# Fitting a minibinder to the loops of a mussel endoglucanase

A surface made mostly of loops poses an awkward chemical problem: a binder has to meet exposed backbone, polar side chains and scattered hydrophobic groups, all in competition with water. This site on the endoglucanase of Mytilus edulis was such a surface, rich in glycine and carrying charges of both signs. All structures and effects described here were predicted, and no binding measurements were involved.

Target sequence: NQKCSGNPRRYNGKSCASTTNYHDSHKGACGCGPASGDAQFGWNAGSFVAAASQMYFDSGNKGWCGQHCGQCIKLTTTGGYVPGQGGPVREGLSKTFMITNLCPNIYPNQDWCNQGSQYGGHNKYGYELHLDLENGRSQVTGMGWNNPETTWEVVNCDSEHNHDHRTPSNSMYGQCQCAHQ

Starting 93-residue minibinder: MKRLRGKVMDPQTGEEKEIEVEYASVDDLLEKLKEDRYLAQMVAFYLHEKLAKNPDDEGSIELLRRMRASEDPMLAFIGRFGLNVVEHARARR

The two are predicted to dock like this:
């Protein structure tokens, strides 16, 4: 079912990422919510945003305001998925997610979000990066994505925002606590 | 002298690691965590996992409350996150 191959997994010369989705009401590790309390901004809950796996998020060092907070990642489906953990989706569908949260390297997330040296720099399933995709308004499942395998690349947030406003802009990220660090 | 000791997943390696932190008071501990962010993340993971399994550990809960009240944004986040873990664990029982 996985289309990416090799170590680390690649597809058509591009690096691959695994994905899952999540929904909670909590301000993430990039501080995208009011300064007091634990609520997230409404736009964060409904936008294409993601929690990045530990090593990509902060190199395992902080758990807060990782170096890639606010960075936009374009995911393109391979048509594949991890057997027993996802489902088929058409190859070549792309959406861009801003990193606003951490997928921590602890139980129960470590199968997906442990890209540490224990596994040689990739998670249990062979991926250098995992993104846990915000689904608070069914923005991920509504696209038919069921934990798809993807390729990934860093892209400009504002350029992507202009094409699909569900990808946050840099000015929206500017509201987050970690933008002012 | 007090001691926080236990096992936690090392956020850099992904291997289980034993941590041990000696401190004279909660204030002393919080200062140590402000100065060592890697240690702070490991302590946070330790508390999170401990409270997910035993959400009635009042000593750990009080530590998280002290972190939540910190002016340091990282400690404040760790405290809020851990107290949410407590609430979620209690709801599952």
């Amino acid at each position: 079912n996985q289309k990416c191959s090799g170590n680390p997994r690649r597809y058509n010369g591009k690096s691959c990422a695994s994905t899952t989705n999540y929904h909670d009401s909590h301000k993430g590790a990039c501080g995208c919510g009011p300064a007091s309390g634990d609520a997230q901004f409404g736009w964060n809950a409904g936008s294409f945003v993601a929690a990045a796996s530990q090593m990509y998020f902060d190199s395992g060092n902080k758990g807060w305001c990782g170096q890639h907070c606010g960075q936009c990642i374009k995911l393109t489906t391979t048509g594949g998925y991890v057997p027993g953990q996802g489902g088929p989706v058409r190859e070549g569908l792309s959406k861009t997610f801003m990193i606003t949260n951490l997928c921590p390297n602890i139980y129960p997330n470590q199968d997906w979000c442990n890209q540490g040296s224990q596994y040689g720099g990739h998670n249990k399933y062979g991926y250098e990066l995992h993104l846990d995709l915000e689904n608070g308004r069914s923005q991920v499942t509504g696209m038919g994505w069921n934990n798809p395998e993807t390729t990934w690349e860093v892209v400009n947030c504002d350029s992507e925002h202009n094409h699909d406003h569900r990808t946050p802009s840099n000015s929206m990220y500017g509201q987050c606590q970690c933008a002012h660090q | 002298m007090k001691r926080l000791r236990g096992k936690v997943m090392d956020p850099q390696t992904g291997e289980e690691k034993e941590i041990e932190v000696e401190y004279a008071s909660v204030d002393d501990l919080l200062e140590k965590l402000k100065e060592d962010r890697y240690l702070a993340q490991m302590v946070a993971f330790y508390l999170h996992e401990k409270l997910a399994k035993n959400p009635d550990d009042e000593g750990s809960i009080e530590l998280l409350r002290r972190m939540r009240a910190s002016e340091d944004p990282m400690l404040a986040f760790i405290g809020r996150f851990g107290l949410n873990v407590v609430e979620h664990a209690r709801a599952r029982r």

The binder's first two strands and their connecting loop, around residues 9 to 15, lay against target Gln54, Gly60, Asn61, Asn105, Ser117 and Gln118. Its helix 2 reached target residues 60 to 63, Pro104 and Ile106, while helix 4 covered target Trp64 and extended to His26 and Asp38. Each step made one change to the reference, meaning the best design so far.

## Step 1: R80N

The R80N variant, set against the starting reference, was predicted to be a far weaker binder. Arg80, on binder helix 4, had rested against target Gly37 and Asp38 and hydrogen-bonded to the Gly37 backbone, despite the like charge of target Lys27 nearby. With asparagine, the binder could not be placed reliably. The shorter side chain may have given up a hold that this design needed.

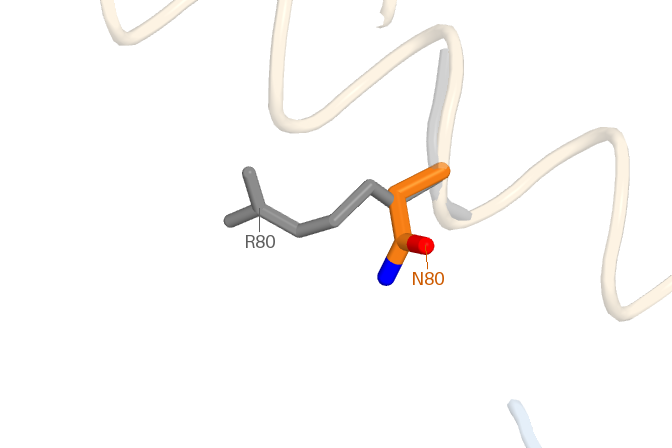
R80N with the old binder laid onto the new pose, in the colours used for all close-ups: old side chain gray, new one orange and any target residues blue. Dashes in these pictures mark polar contacts in a single prediction; only those that persist from model to model count as bonds in the text.

## Step 2: P11E

Predicted affinity following P11E turned out much lower. Pro11, in the binder's loop, had nestled against target Gln54 and Gly60, whereas the glutamate variant had no dependable bound arrangement. Proline restricts the backbone and offers a compact nonpolar surface, and a flexible, charged replacement plausibly sacrificed both properties.

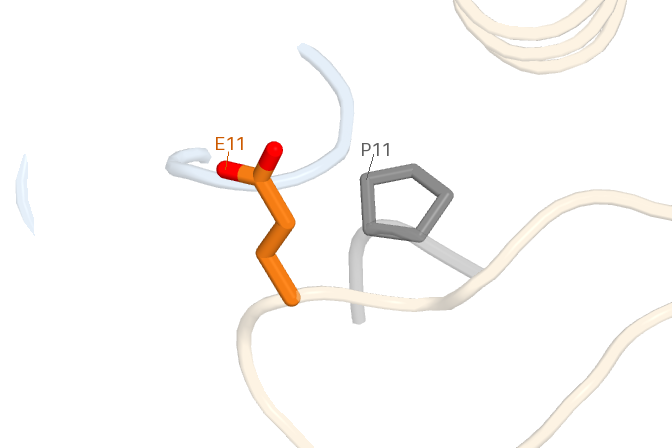
P11E, with the old binder superimposed on the new pose.

## Step 3: G14Y

My read on the prediction for G14Y was a large loss in affinity. Gly14, in binder strand 2, had only grazed target Asn105, Asn114 and Gln118, and tyrosine left the docking uncertain. A residue with little contact can still matter: glycine may have allowed a close approach or an unusual backbone shape.

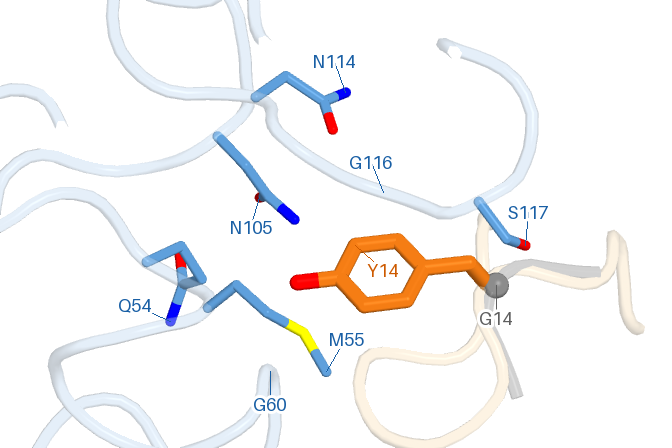
G14Y, with the old binder laid onto the new pose, among target residues including Asn105, Asn114 and Ser117.

## Step 4: T13H

When T13H went into the binder, computed affinity fell sharply. The binder's loop residue Thr13 had formed backbone-to-backbone hydrogen bonds with target Ser117 and Gln118, but no trustworthy complex emerged with histidine. Since histidine has the same backbone groups, the small, branched threonine probably mattered by helping to position them.

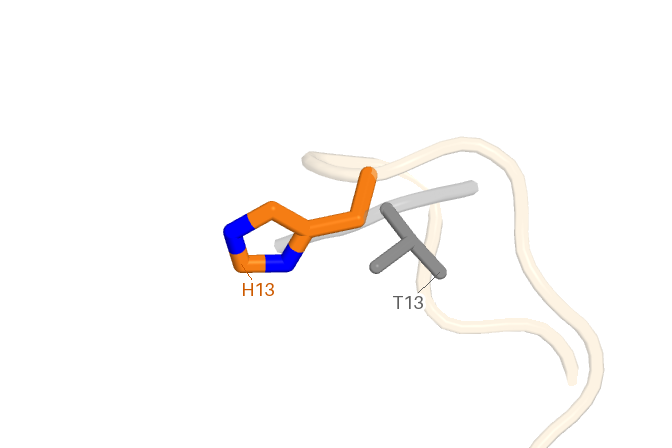
T13H, with the old binder overlaid on the new pose.

## Step 5: F45R

Compared with the reference, the F45R variant was modelled as a slightly weaker binder. Phe45, on binder helix 2, had covered the nonpolar target residues Pro104 and Ile106. Arginine instead hydrogen-bonded to the backbone of target Gly60, and the binder shifted, its Pro11 leaving target Gln54 and Gly60 for Asn105. The new contacts may have partly repaid the lost hydrophobic packing.

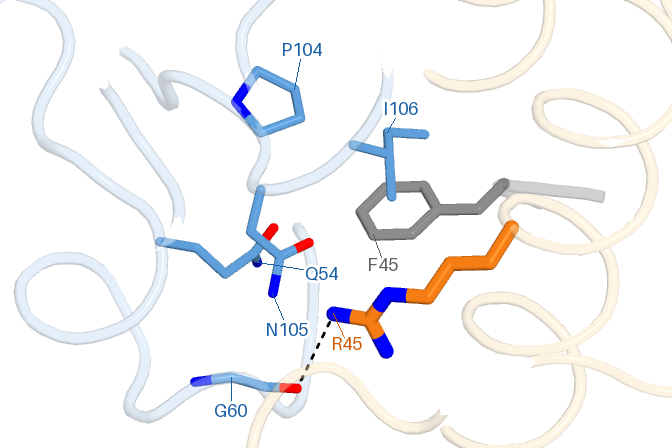
F45R beside target Gln54, Gly60, Pro104, Asn105 and Ile106.

## Step 6: Y38S

Modelled affinity following Y38S turned out essentially unchanged. The backbone of Tyr38, on binder helix 2, had bonded to that of target Asn61, while serine kept no lasting contact. The binder moved, bringing its Pro11 to target Asn105, Ile106 and Asn114, which perhaps compensated. The starting design remained the reference.

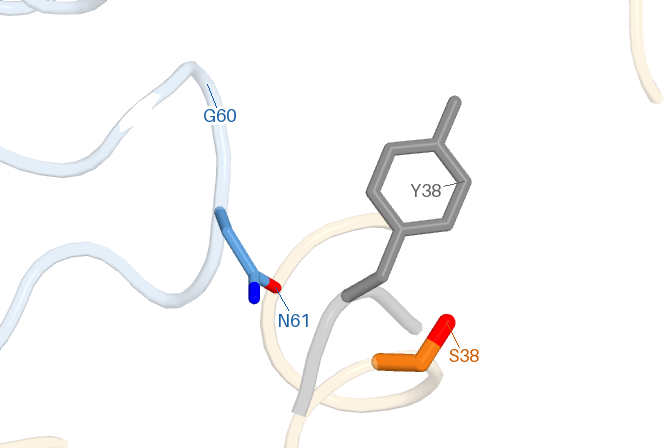
Y38S beside target Gly60 and Asn61.

## Step 7: F77Y

I read the prediction for F77Y as a gain in affinity. On binder helix 4, tyrosine lay against target Gly28, Ala29 and Trp64 just as phenylalanine had, while binder Arg80 stopped packing against target Gly37. Either flat ring suits a tryptophan flanked by small residues. No hydrogen bond appeared for the added hydroxyl, so the contacts did not explain the gain. This variant became the reference.

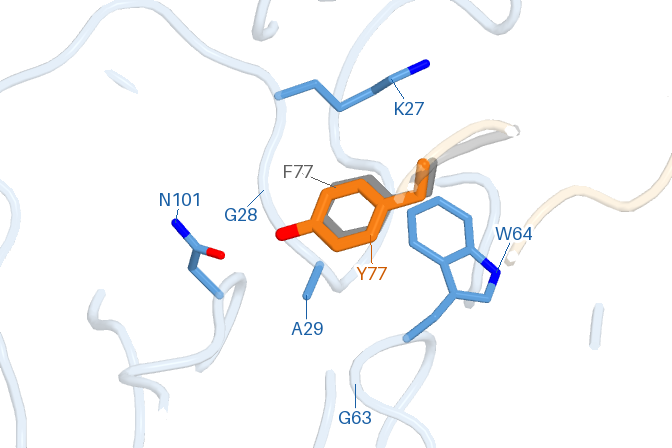
F77Y among target residues including Gly28, Ala29 and Trp64.

## Step 8: F45W

With F45W in the binder, predicted affinity fell. Binder Phe45 had contacted target Pro104, Asn105 and Ile106, but tryptophan leaned on target Lys62 in a shifted pose, and binder Met9 lost target Asn105. The larger ring apparently fitted the original patch poorly, so aromatic character alone seemed insufficient.

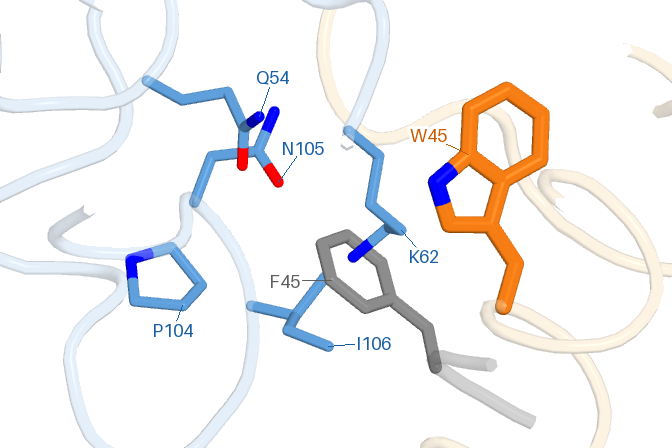
F45W with target Gln54, Lys62, Pro104, Asn105 and Ile106.

## Step 9: N84S

The N84S variant, set against the reference, was a weaker binder in the prediction. Asn84, on binder helix 4, had touched target His26 and hydrogen-bonded to Asp38. Serine merely brushed that histidine, and binder Tyr77 lost contact with target Gly28. Although polar, serine was probably too short to reach the aspartate.

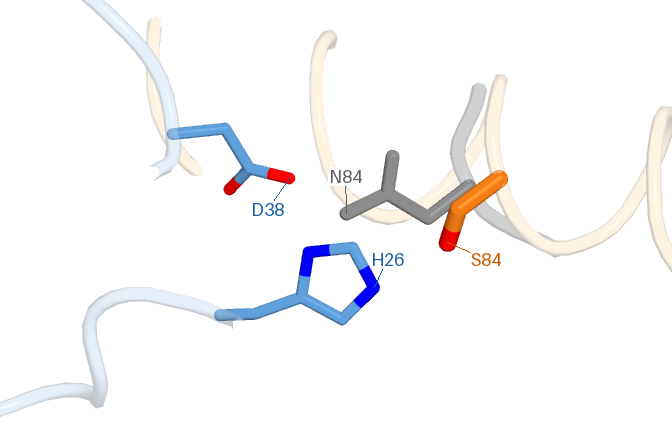
N84S beside target His26 and Asp38.

## Step 10: T13Y

Computed affinity following T13Y turned out far lower. The backbone pairing of binder Thr13 with target Ser117 and Gln118 gave way to a complex with no reliable geometry. Together with the histidine result, this suggested that the loop could not accommodate a bulky ring here.

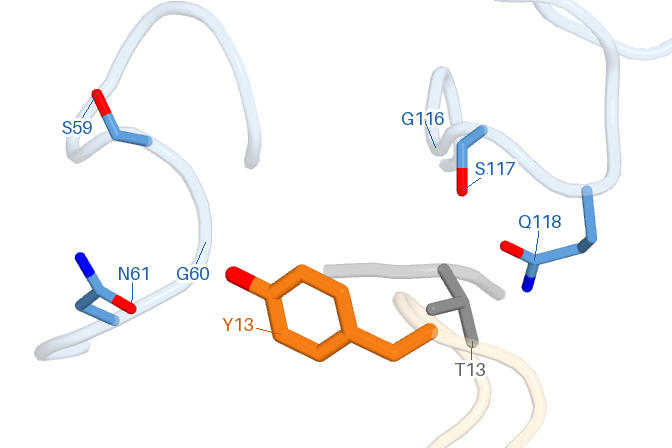
T13Y with target residues including Gly116, Ser117 and Gln118.

## Step 11: R80N

My read on R80N, now made alongside Tyr77, was a predicted gain in affinity. In this reference, binder Arg80 had formed a salt bridge with target Asp38 and a hydrogen bond to the Gly37 backbone, but sat near target Lys27. Asparagine kept only packing against Asp38. Elsewhere, binder Met9 gained target Ile106.

Relief of charge repulsion may have outweighed the lost bonds, but that alone could not explain why the same change fared so badly in step 1. The backgrounds differed only at binder position 77, so the effect appeared to depend on its neighbours. The new reference carried Tyr77 and Asn80.

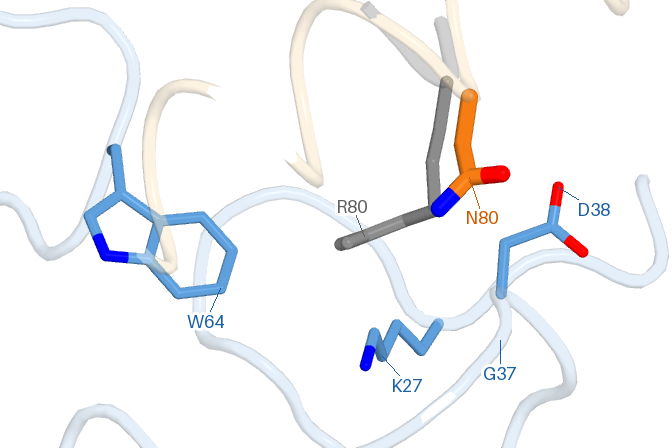
R80N with target Lys27, Gly37, Asp38 and Trp64.

## Step 12: G14Q

When G14Q was put into the binder, modelled affinity dropped steeply. Binder Gly14 had skimmed target Asn105, Asn114 and Gln118, and glutamine left no convincing placement. A flexible side chain had now failed like the aromatic one, pointing to a need for glycine's size or backbone freedom.

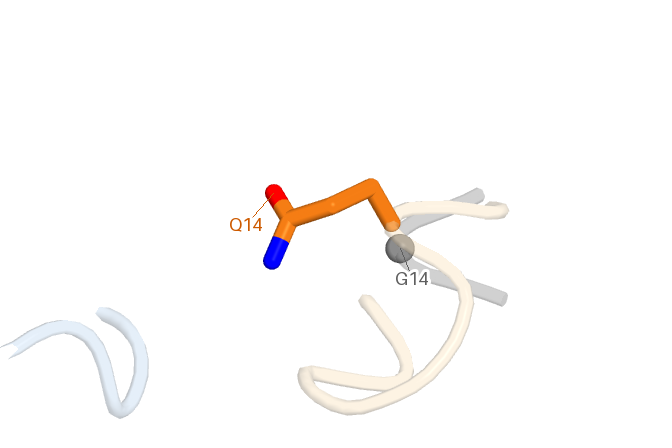
G14Q, with the old binder superimposed on the new pose.

## Step 13: N84R

Against the reference, the N84R variant was predicted to be a stronger binder. Binder Asn84 had hydrogen-bonded to target His26 and Asp38. Arginine preserved the bond and packing with the histidine and made a salt bridge to the aspartate, plausibly restoring the charge pairing surrendered at position 80 without the same repulsion. Farther away, the backbones of binder Asp10 and Gly14 gained bonds to target Asn105 and Asn114, respectively. Arg84 joined the reference.

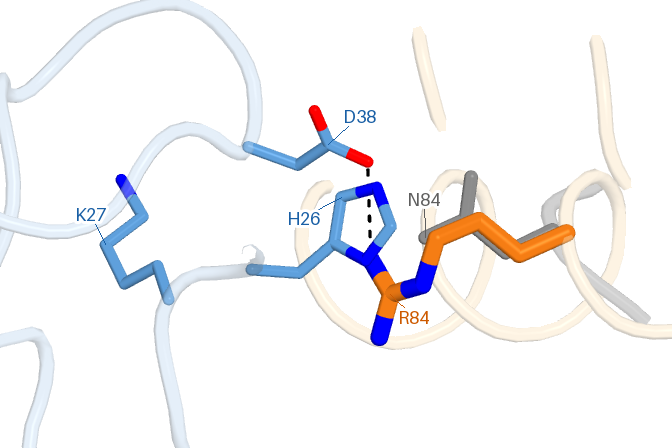
N84R beside target His26, Lys27 and Asp38.

## Step 14: M74Y

Expected affinity following M74Y turned out much lower. Met74, on binder helix 4, had lain against target Lys62 and Trp64. Tyrosine kept both, adding target Gly63 and a bond to the Lys62 backbone, but binder Asp10 and Thr13 lost their bonds to target Asn105 and Ser117. The rigid ring may have gained local contact at the expense of the distant loop's fit.

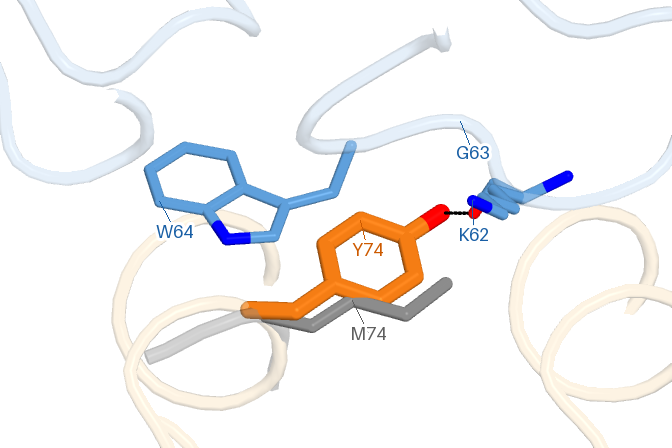
M74Y beside target Lys62, Gly63 and Trp64.

## Step 15: P11L

I read P11L as a large loss in predicted affinity. Leucine retained binder Pro11's contacts with target Gln54 and Gly60 and added Met55, Asn105, Gly116 and Ser117. However, the binder shifted, and its Met9 and Asp10 lost their hold on target Asn105. As with glutamate, losing proline's constraint on the loop was a plausible cause.

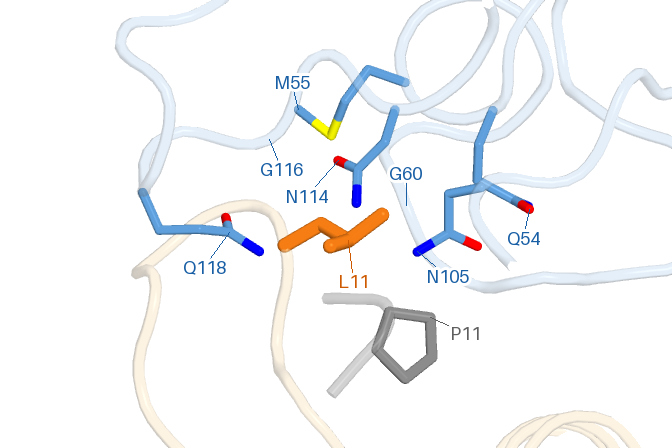
P11L, with the old binder laid onto the new pose, near target residues including Gln54, Met55, Gly60 and Asn105.

## Step 16: Y77F

When Y77F went into the binder, computed affinity roughly held. Phenylalanine covered target Gly28, Ala29 and Trp64 as tyrosine had, and binder Asn80 gained a bond to the backbone of target Gly37. This variant differed from that of step 1 only by Arg84, suggesting that the arginine had made the hydroxyl dispensable. The reference kept Tyr77.

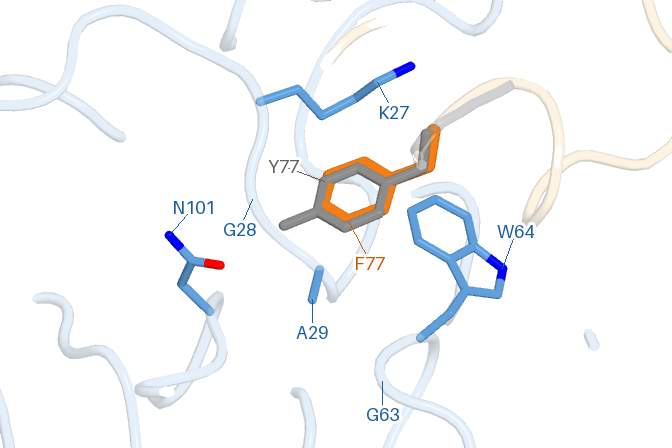
Y77F among target residues including Gly28, Ala29 and Trp64.

## Step 17: R84H

The R84H variant was modelled as a weaker binder than the reference. Histidine touched and hydrogen-bonded to target His26 and Asp38, but binder Arg84's salt bridge was gone, as were binder Thr13's bonds to target Ser117. A mostly neutral ring probably could not replace a full positive charge beside the aspartate.

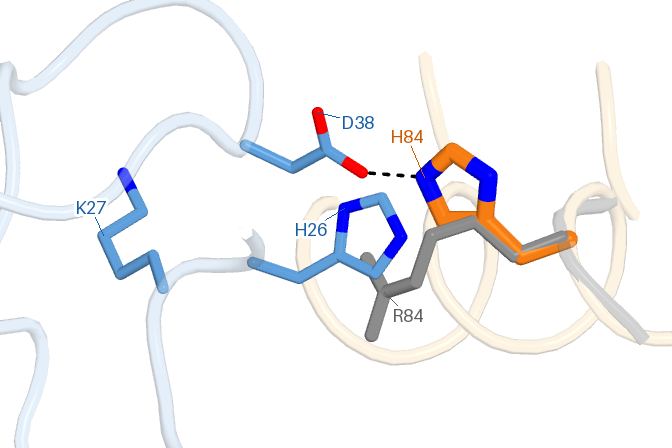
R84H beside target His26, Lys27 and Asp38.

## Step 18: Q12Y

Predicted affinity following Q12Y turned out far lower. Gln12, in the binder's loop, had rested on target Gly60 and hydrogen-bonded to Asn61, whereas the tyrosine variant found no well-defined position. The stiff ring presumably could not mimic the slender, flexible amide.

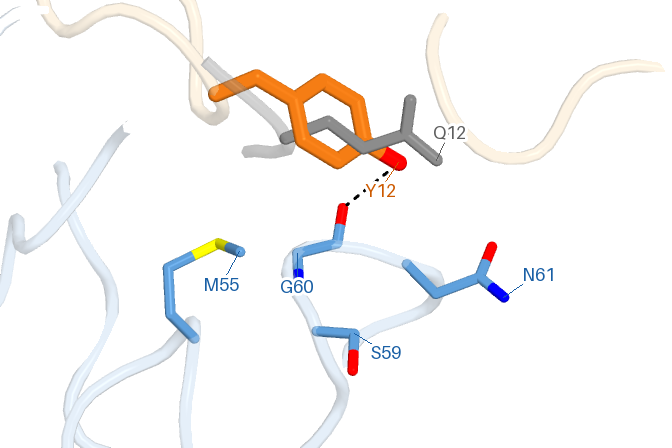
Q12Y with target Met55, Ser59, Gly60 and Asn61.

## What this target wants from a binder

The best design came from step 13. It carried F77Y, R80N and N84R, had a confidently modelled interface and was predicted to bind far better than the start.

Final sequence: MKRLRGKVMDPQTGEEKEIEVEYASVDDLLEKLKEDRYLAQMVAFYLHEKLAKNPDDEGSIELLRRMRASEDPMLAYIGNFGLRVVEHARARR

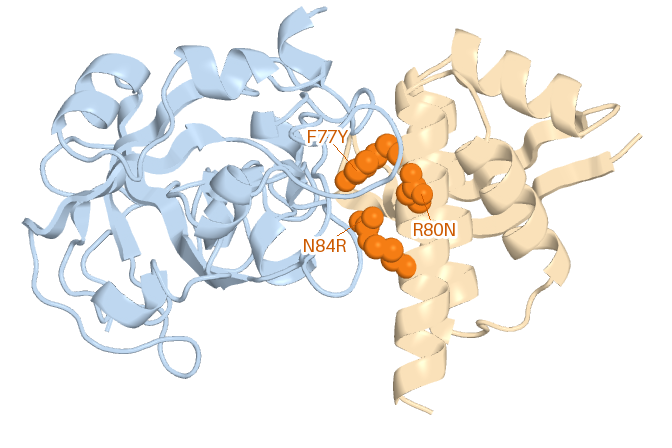
The whole final complex, with the target pale blue, the binder pale orange and side chains that differ from the start as orange spheres.

On binder helix 4, the predictions favored an aromatic ring at position 77 against target Trp64, with tyrosine and phenylalanine comparable in the final background, and flexible methionine over tyrosine at 74. They favored arginine at binder position 84, reaching target His26 and Asp38, over asparagine, serine or histidine. Neutral asparagine suited binder position 80, near target Lys27, but only with Tyr77 or Arg84 present. On binder helix 2, phenylalanine at 45 suited target Pro104 and Ile106 better than arginine or tryptophan, while position 38 tolerated serine.

The predictions also favored leaving binder Pro11, Gln12, Thr13 and Gly14 intact, since every replacement tried there was heavily penalized. The main things to avoid were added bulk in that segment and extra local contacts that came at the cost of its fit against the target's loops.